The target is a phosphotransferase from Burkholderiaceae, possibly a single domain of it.

Target sequence: MTNRMGLQGRGSARLTFTAAQFESEILLVSNDYTANAKNVMEVLRLSARAGTEVRIQAIGPDEVAAVKVIAALLTE

Starting nanobody, numbered sequentially along the chain: QVQLVETGGGLVQPGGSLRLSCTASGFTGSIIAMTWYRQAPGKQRELVAVIISKDGSTNYTDSVRGRFTISRDNTKNMVYLQMNSLKPEDTAVYYCNVVGNPSWGQGTQVTVSS

Computed backbone of the complex, before any changes:
């Protein structure tokens, strides 16, 4: 799944808080950089590098819900 | 100031139905999604259902798929959980939430017992 991302400061904290509520592991993937969505410093680094496209990958019991919610947050 | 109020819980027999309601108030900014979680005694709180505000799309944990339906009132910050074909395994305190909100309401107890 590919979604645009504009994560600076508050956006990264909000994404990280949201991701932490899911049991699944959640990764944000762009080109050659992958961020753990539950780690705010990794998300901040991604926002500085990502340009316009990020893929969301989730693995776990709530993985589909996690992808849907994170995608909605990124396109807000 | 954020308030989540869950209602509609109760005692039902296996195979019965309940409808839970949730009012969410005191939020600033947009609500991207609303959720139902549940917590059985001695277990971790688990996601049950989610509904996305923008397009109304939903997702359910496997154990309730086909039996539970999440819905919301688009003009209010209210969310519902229709629970059909209830099983003893659904016994838990049910909590609603707004995605990204760290605090929880009191929840509503659902008990499914023969």
């Amino acid at each position: 799944m590919t979604n645009r991302m504009g994560l600076q400061g508050r956006g990264s904290a909000r994404l990280t808080f949201t991701a932490a509520q899911f049991e699944s592991e959640i990764l944000l993937v762009s080109n050659d950089y992958t961020a753990n969505a539950k780690n705010v410093m990794e998300v901040l680094r991604l926002s500085a590098r990502a340009g316009t496209e990020v893929r969301i990958q989730a693995i776990g019991p709530d993985e589909v819900a996690a992808v849907k919610v994170i995608a909605a947050l990124l396109t807000e | 100031q954020v308030q989540l109020v869950e209602t509609g819980g109760g005692l039902v027999q296996p195979g019965g139905s309940l409808r839970l309601s949730c009012t969410a108030s005191g939020f600033t900014g947009s609500i991207i999604a609303m959720t139902w979680y549940r917590q059985a005694p001695g277990k971790q709180r688990e996601l049950v259902a989610v509904i996305i505000s923008k397009d109304g799309s939903t997702n359910y944990t496997d154990s309730v798929r086909g039996r539970f339906t999440i819905s919301r009132d688009n003009t209010k910050n209210m969310v519902y959980l229709q629970m059909n074909s209830l099983k003893p395994e659904d016994t838990a305190v049910y909590y609603c939430n707004v995605v990204g909100n760290p605090s929880w309401g009191q929840g509503t107890q659902v008990t499914v017992s023969s």

Every structure and binding change here is a computer's prediction rather than a laboratory observation.

## Candidate 1

We begin with alanine in place of the binder's Gly100, in CDR3, whose backbone hydrogen-bonds to the target's Gln21. Think of this edit as neutral for predicted binding. Alanine touches the target's Arg14, and the backbone bond shifts to Thr18, apparently an even trade. The starting design remains the incumbent.

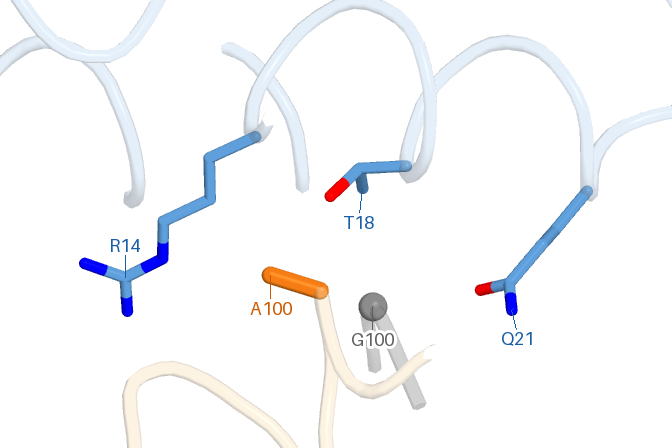
Alanine in place of Gly100, with the old residue gray, the new orange, and target Arg14, Thr18 and Gln21 blue. Throughout, dashed lines are the polar contacts of just the one model drawn; the text follows the consensus of the predictions, so the two can differ.

## Candidate 2

Next comes valine in place of Ile32, a CDR1 residue resting against the target's Leu73 and Glu76. When this is modeled, the complex is essentially unaffected. Valine keeps both contacts and adds Ala72, so isoleucine's extra carbon seems dispensable. The incumbent stays.

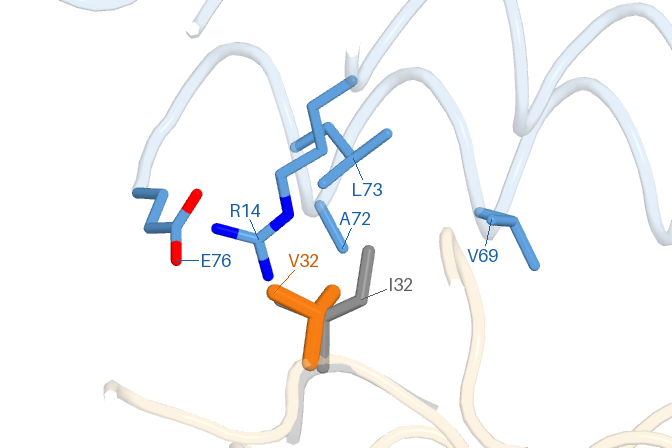
Valine in place of Ile32, near target Ala72, Leu73 and Glu76.

## Candidate 3

This candidate has histidine in place of Ser30, isoleucine in place of Asn59 and leucine in place of Pro102. On the target, Ser30 hydrogen-bonds to Glu76, Asn59 in CDR2 meets Val64, Ala65 and Lys68, and Pro102 grazes Gln21.

In summary, we get a predicted setback. His30 trades Glu76 for a backbone bond to Arg14, Ile59 loses Val64, and Leu102 reaches Phe17. The binder's Val50 and Ile52 also lose contacts, suggesting a loosened CDR2, though no single edit can be blamed.

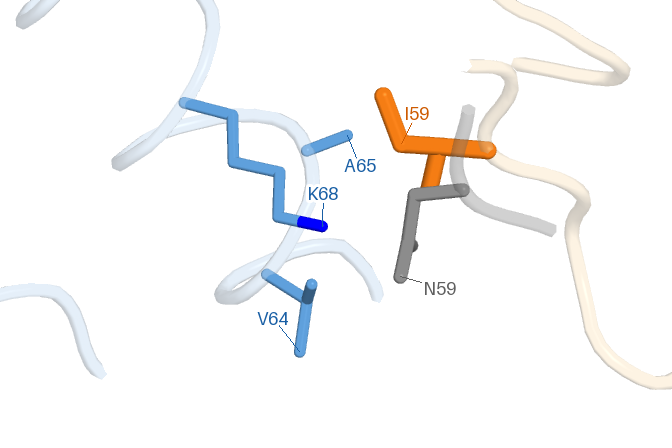
Isoleucine in place of Asn59, beside target Val64, Ala65 and Lys68.

## Candidate 4

Now consider phenylalanine in place of Val99, which sits in CDR3 against the target's Thr18 and Val69. In this variant, the predicted interaction is greatly weakened. No reliable bound arrangement emerges; the ring is probably too large for the space between those helical residues.

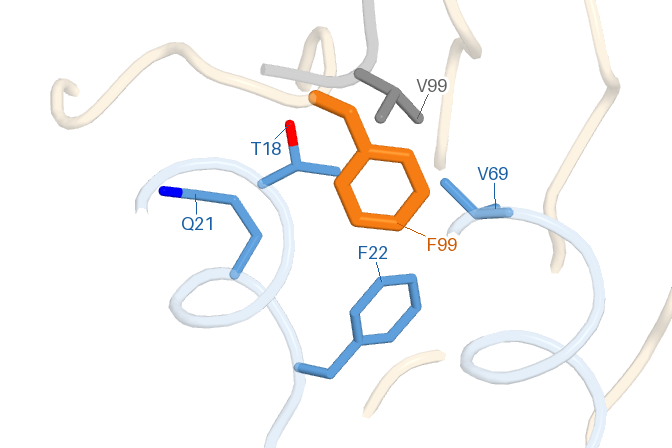
Phenylalanine in place of Val99, near target Thr18 and Val69.

## Candidate 5

Here we put methionine in place of Ile52, serine in place of Val99 and arginine in place of Gly100. The original residues contact, respectively, the target's Lys68 and Val69, Thr18 and Val69, and Gln21. Think of this trio as a major downgrade to predicted binding. The model cannot place the binder with confidence. Changing both branched, nonpolar neighbors of Val69 may be responsible, but so may the bulky arginine.

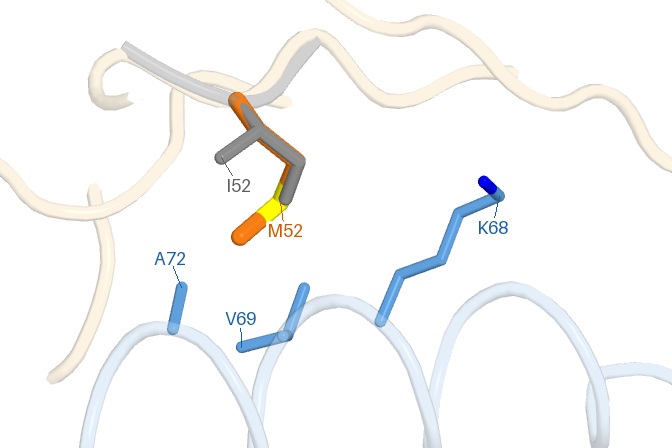
Methionine in place of Ile52, laid onto the earlier pose, with target Lys68, Val69 and Ala72.

## Candidate 6

Take histidine in place of Val50, the CDR2 residue lying against the target's Ala65. When this is modeled, the complex is severely destabilized. Its geometry is uncertain, but a polar ring plausibly fits poorly where a small nonpolar side chain meets the helix.

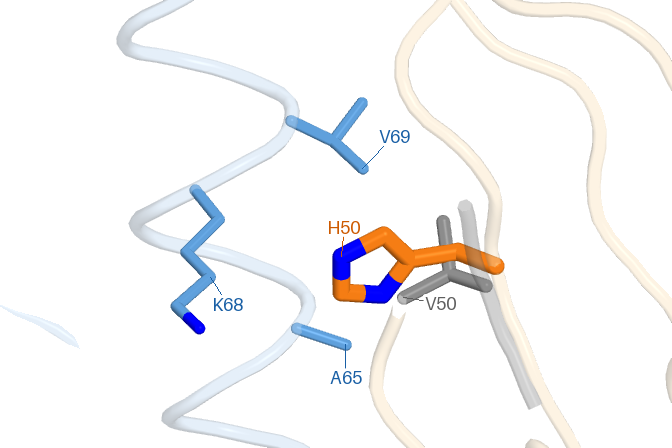
Histidine in place of Val50, near target Ala65, Lys68 and Val69.

## Candidate 7

We turn to phenylalanine in place of Ser57, in CDR2, which only brushes the target's Lys68. The predicted result is a neutral change. The ring lies against Val64 and Lys68, while the binder's Asn59 loses Ala65, perhaps canceling the gain. Bulk seems tolerated here, but the incumbent stays.

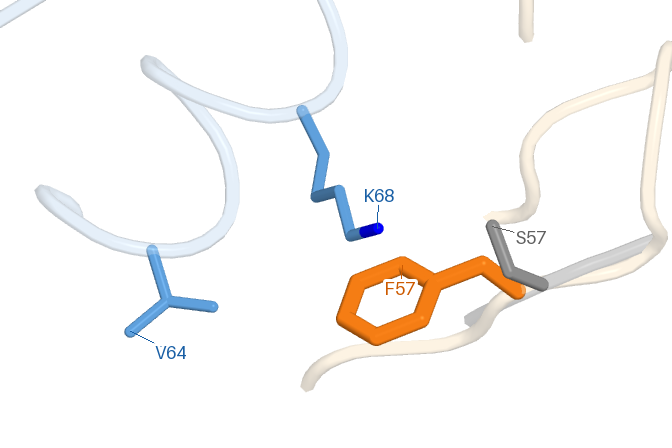
Phenylalanine in place of Ser57, beside target Val64 and Lys68.

## Candidate 8

This one combines aspartate in place of Ser57, alanine in place of Gly100 and aspartate in place of Asn101. Ser57 skims the target's Lys68, and the other two bond to its Gln21 through their backbones.

In this variant, the predicted interaction is strengthened, and all three edits enter the new incumbent. Asp57 forms a salt bridge with Lys68, which also gains a hydrogen bond from the backbone of the binder's Thr58. Ala100 keeps the Gln21 bond and Asp101 loses it, while the binder's Tyr37, Leu47 and Val99 each give up a contact. Charge pairing is an attractive explanation, since alanine alone was neutral, but neither aspartate is tested separately.

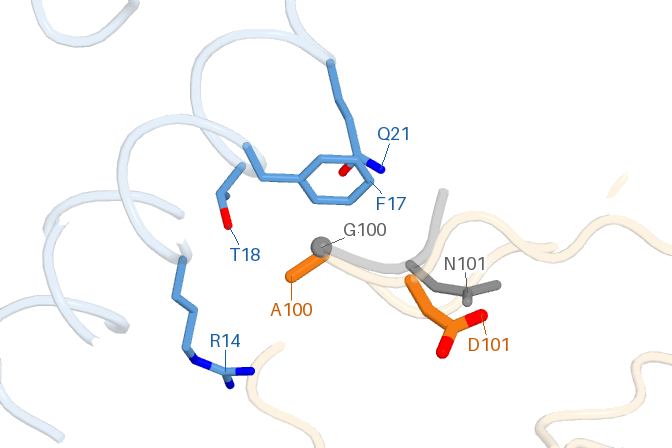
Alanine and aspartate in place of Gly100 and Asn101, with target Arg14, Phe17, Thr18 and Gln21.

## Candidate 9

Next is phenylalanine in place of Ala33, a CDR1 residue just within reach of the target's Val69. Think of this as a steep downgrade to predicted binding. The model finds no convincing complex, suggesting that a light contact need not mean room for a ring.

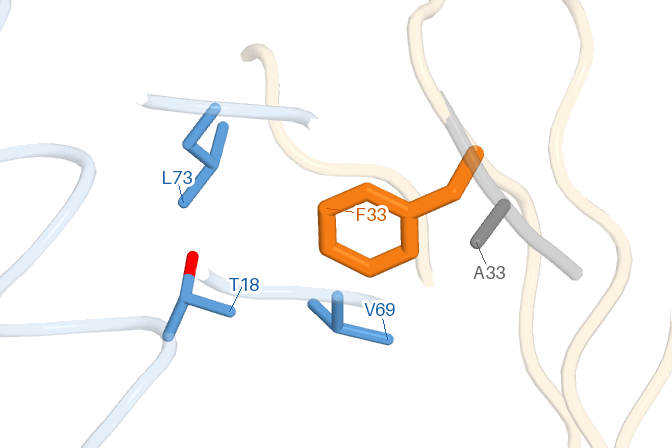
Phenylalanine in place of Ala33, near target Thr18, Val69 and Leu73.

## Candidate 10

Now we have leucine in place of Ile52, serine in place of Thr58 and glycine in place of Asp101. On the target, Ile52 touches Lys68 and Val69, Thr58's backbone bonds to Lys68, and Asp101 grazes Phe17 and Gln21.

When these are modeled, the complex is strongly destabilized. Ser58 loses the backbone bond, yet Leu52 adds Ala72, Gly101 keeps its light contacts, and other binder residues regain theirs. The contacts do not explain so large a drop.

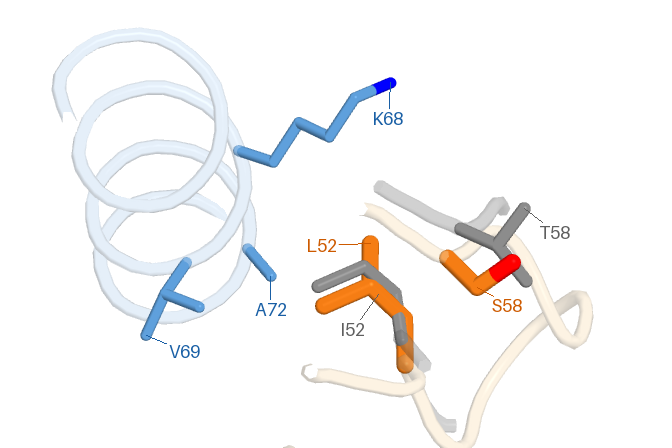
Leucine and serine in place of Ile52 and Thr58, with target Lys68, Val69 and Ala72.

## Candidate 11

Consider asparagine in place of Ile52, changing only this CDR2 neighbor of the target's Lys68 and Val69. In summary, it is a large predicted setback, with no dependable binding geometry. An amide probably cannot replace isoleucine's nonpolar fit against the valine and the lysine's carbon chain.

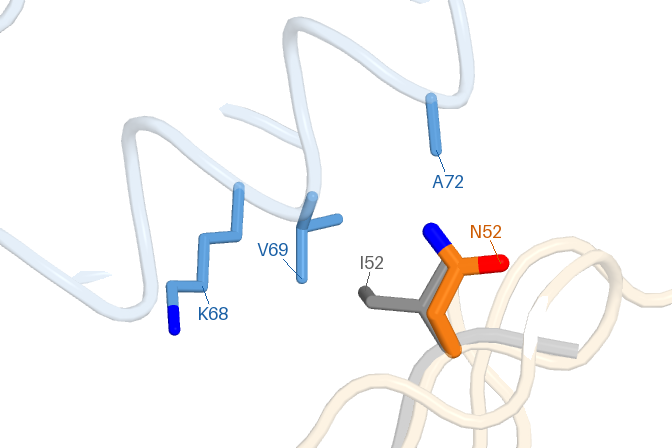
Asparagine in place of Ile52, laid onto the earlier pose, with target Lys68, Val69 and Ala72.

## Candidate 12

Here come proline in place of Ser30, leucine in place of Ile32 and tyrosine in place of Val50. The original residues meet, respectively, the target's Glu76, Leu73 and Glu76, and Ala65. In this variant, the predicted interaction is drastically weakened and the binder's placement unresolved. Another ring at position 50 is a suspect, given the histidine result, though the CDR1 edits may contribute.

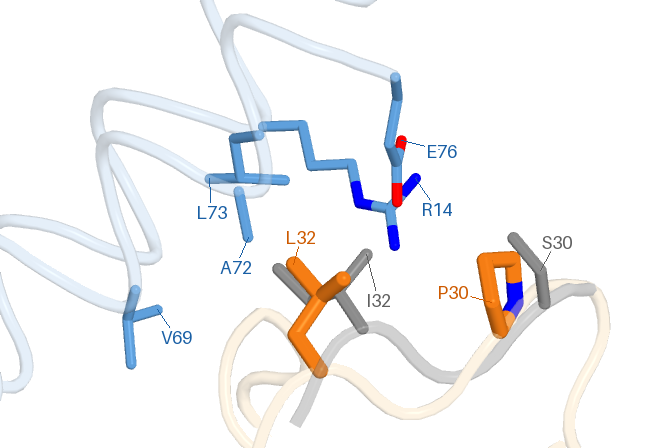
Leucine and proline in place of Ile32 and Ser30, near target Arg14, Leu73 and Glu76.

## Candidate 13

This candidate carries glutamate in place of Ser30, tryptophan in place of Ile52 and arginine in place of Ala100. Ser30 bonds to the target's Glu76, Ile52 covers Lys68 and Val69, and Ala100's backbone bonds to Gln21. Think of these as a major downgrade to predicted binding. No trustworthy complex appears. Glutamate could repel Glu76, and either large side chain could crowd the interface.

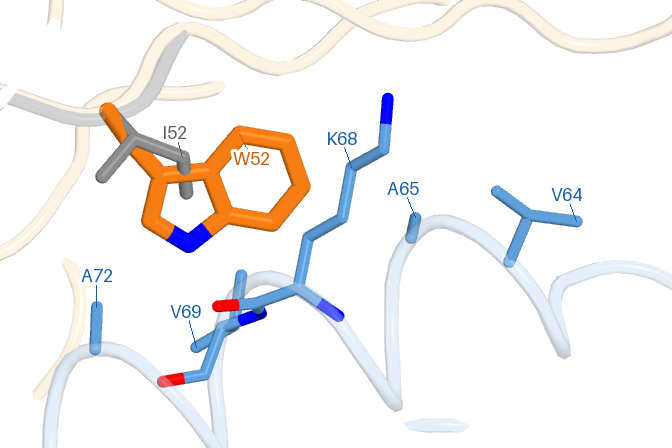
Tryptophan in place of Ile52, laid onto the earlier pose, near target Lys68, Val69 and Ala72.

## Candidate 14

We try glycine in place of Asn59, which now rests against the target's Val64 and Ala65. When this is modeled, the complex is stabilized, giving us a new incumbent. Glycine itself scarcely reaches Ala65, but the binder's Val50 gains Val69 and its Leu47 recovers Phe22. Removing the side chain may let the surfaces settle closer, despite bringing the binder's Glu46 near the target's like-charged Glu23.

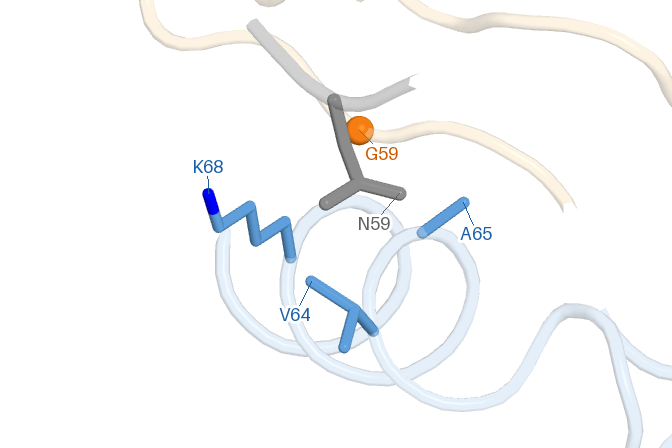
Glycine in place of Asn59, beside target Val64, Ala65 and Lys68.

## Candidate 15

Next is threonine in place of Ile32, currently touching the target's Ala72, Leu73 and Glu76. The predicted result is an improvement, and this becomes the incumbent. Threonine keeps Ala72 and Leu73 and hydrogen-bonds to Glu76, while the binder's Val99 gains Leu73. Similarly shaped valine was neutral on the starting design, so the hydroxyl likely makes the difference.

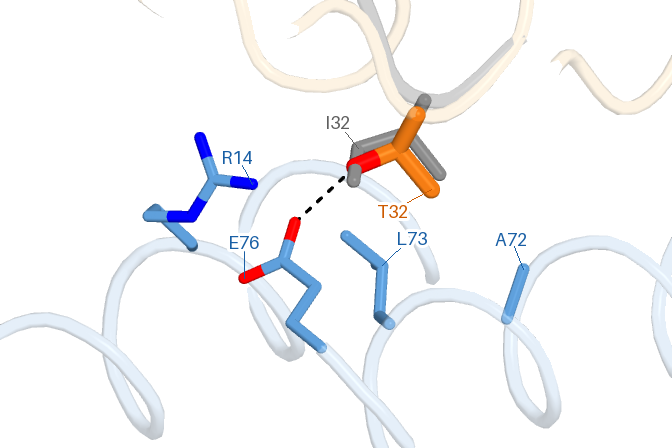
Threonine in place of Ile32, with target Ala72, Leu73 and Glu76.

## Candidate 16

Now take glutamate in place of Gly59 and threonine in place of both Val99 and Pro102. On the target, Gly59 skims Ala65, Val99 contacts Val69 and Leu73, and Pro102 brushes Phe17.

In this variant, the predicted interaction is greatly weakened. Glu59 forms a salt bridge with Lys68 and Thr102 still brushes Phe17, but Thr99 exchanges both nonpolar partners for Thr18. The binder's Val50 loses Ala65, and its Thr61 loses a bond to Pro61's backbone. Disturbed packing may outweigh the new charge pair, though the edits cannot be separated.

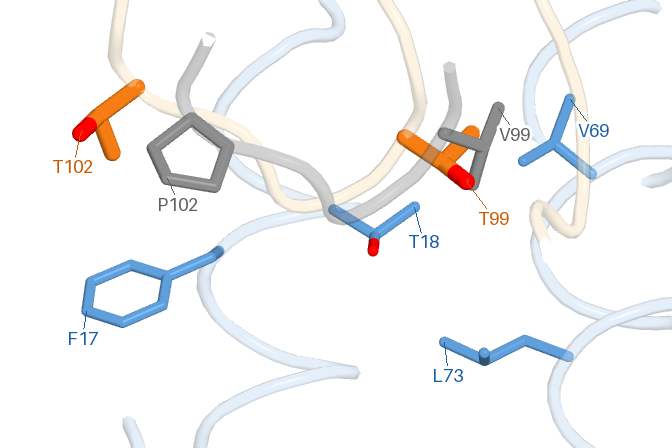
Threonines in place of Val99 and Pro102, with target Phe17, Thr18, Val69 and Leu73.

## What the target wants

The best design is candidate 15, carrying Thr32, Asp57, Gly59, Ala100 and Asp101, with far better predicted binding than the start.

Its sequence: QVQLVETGGGLVQPGGSLRLSCTASGFTGSITAMTWYRQAPGKQRELVAVIISKDGDTGYTDSVRGRFTISRDNTKNMVYLQMNSLKPEDTAVYYCNVVADPSWGQGTQVTVSS

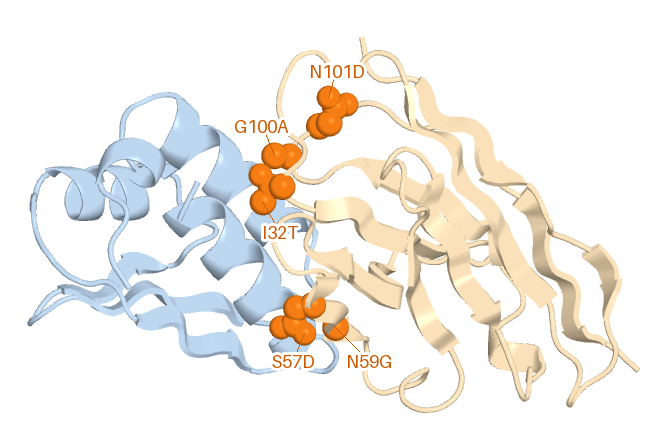
The final complex, target pale blue and binder pale orange, with changed side chains as orange spheres.

The predictions favor compact, branched, nonpolar side chains at binder positions 50, 52 and 99, all meeting the target's Val69 and together covering Ala65, Ala72 and Leu73. Around that center, they favor threonine at 32 for the target's Glu76, glycine at 59 to make room, and probably aspartate at 57 for its Lys68, which Thr58's backbone also engages. The binder's Tyr37, Leu47 and Ala100 add contacts with the target's Gln21, Phe22 and Arg14, respectively.

The predictions argue against rings at binder positions 33, 50 and 99, and against a polar replacement for Ile52. Arginine at 100 is suspect, though never tested alone. Above all, they favor preserving the close nonpolar fit, since an added salt bridge does not appear to make up for disturbing it.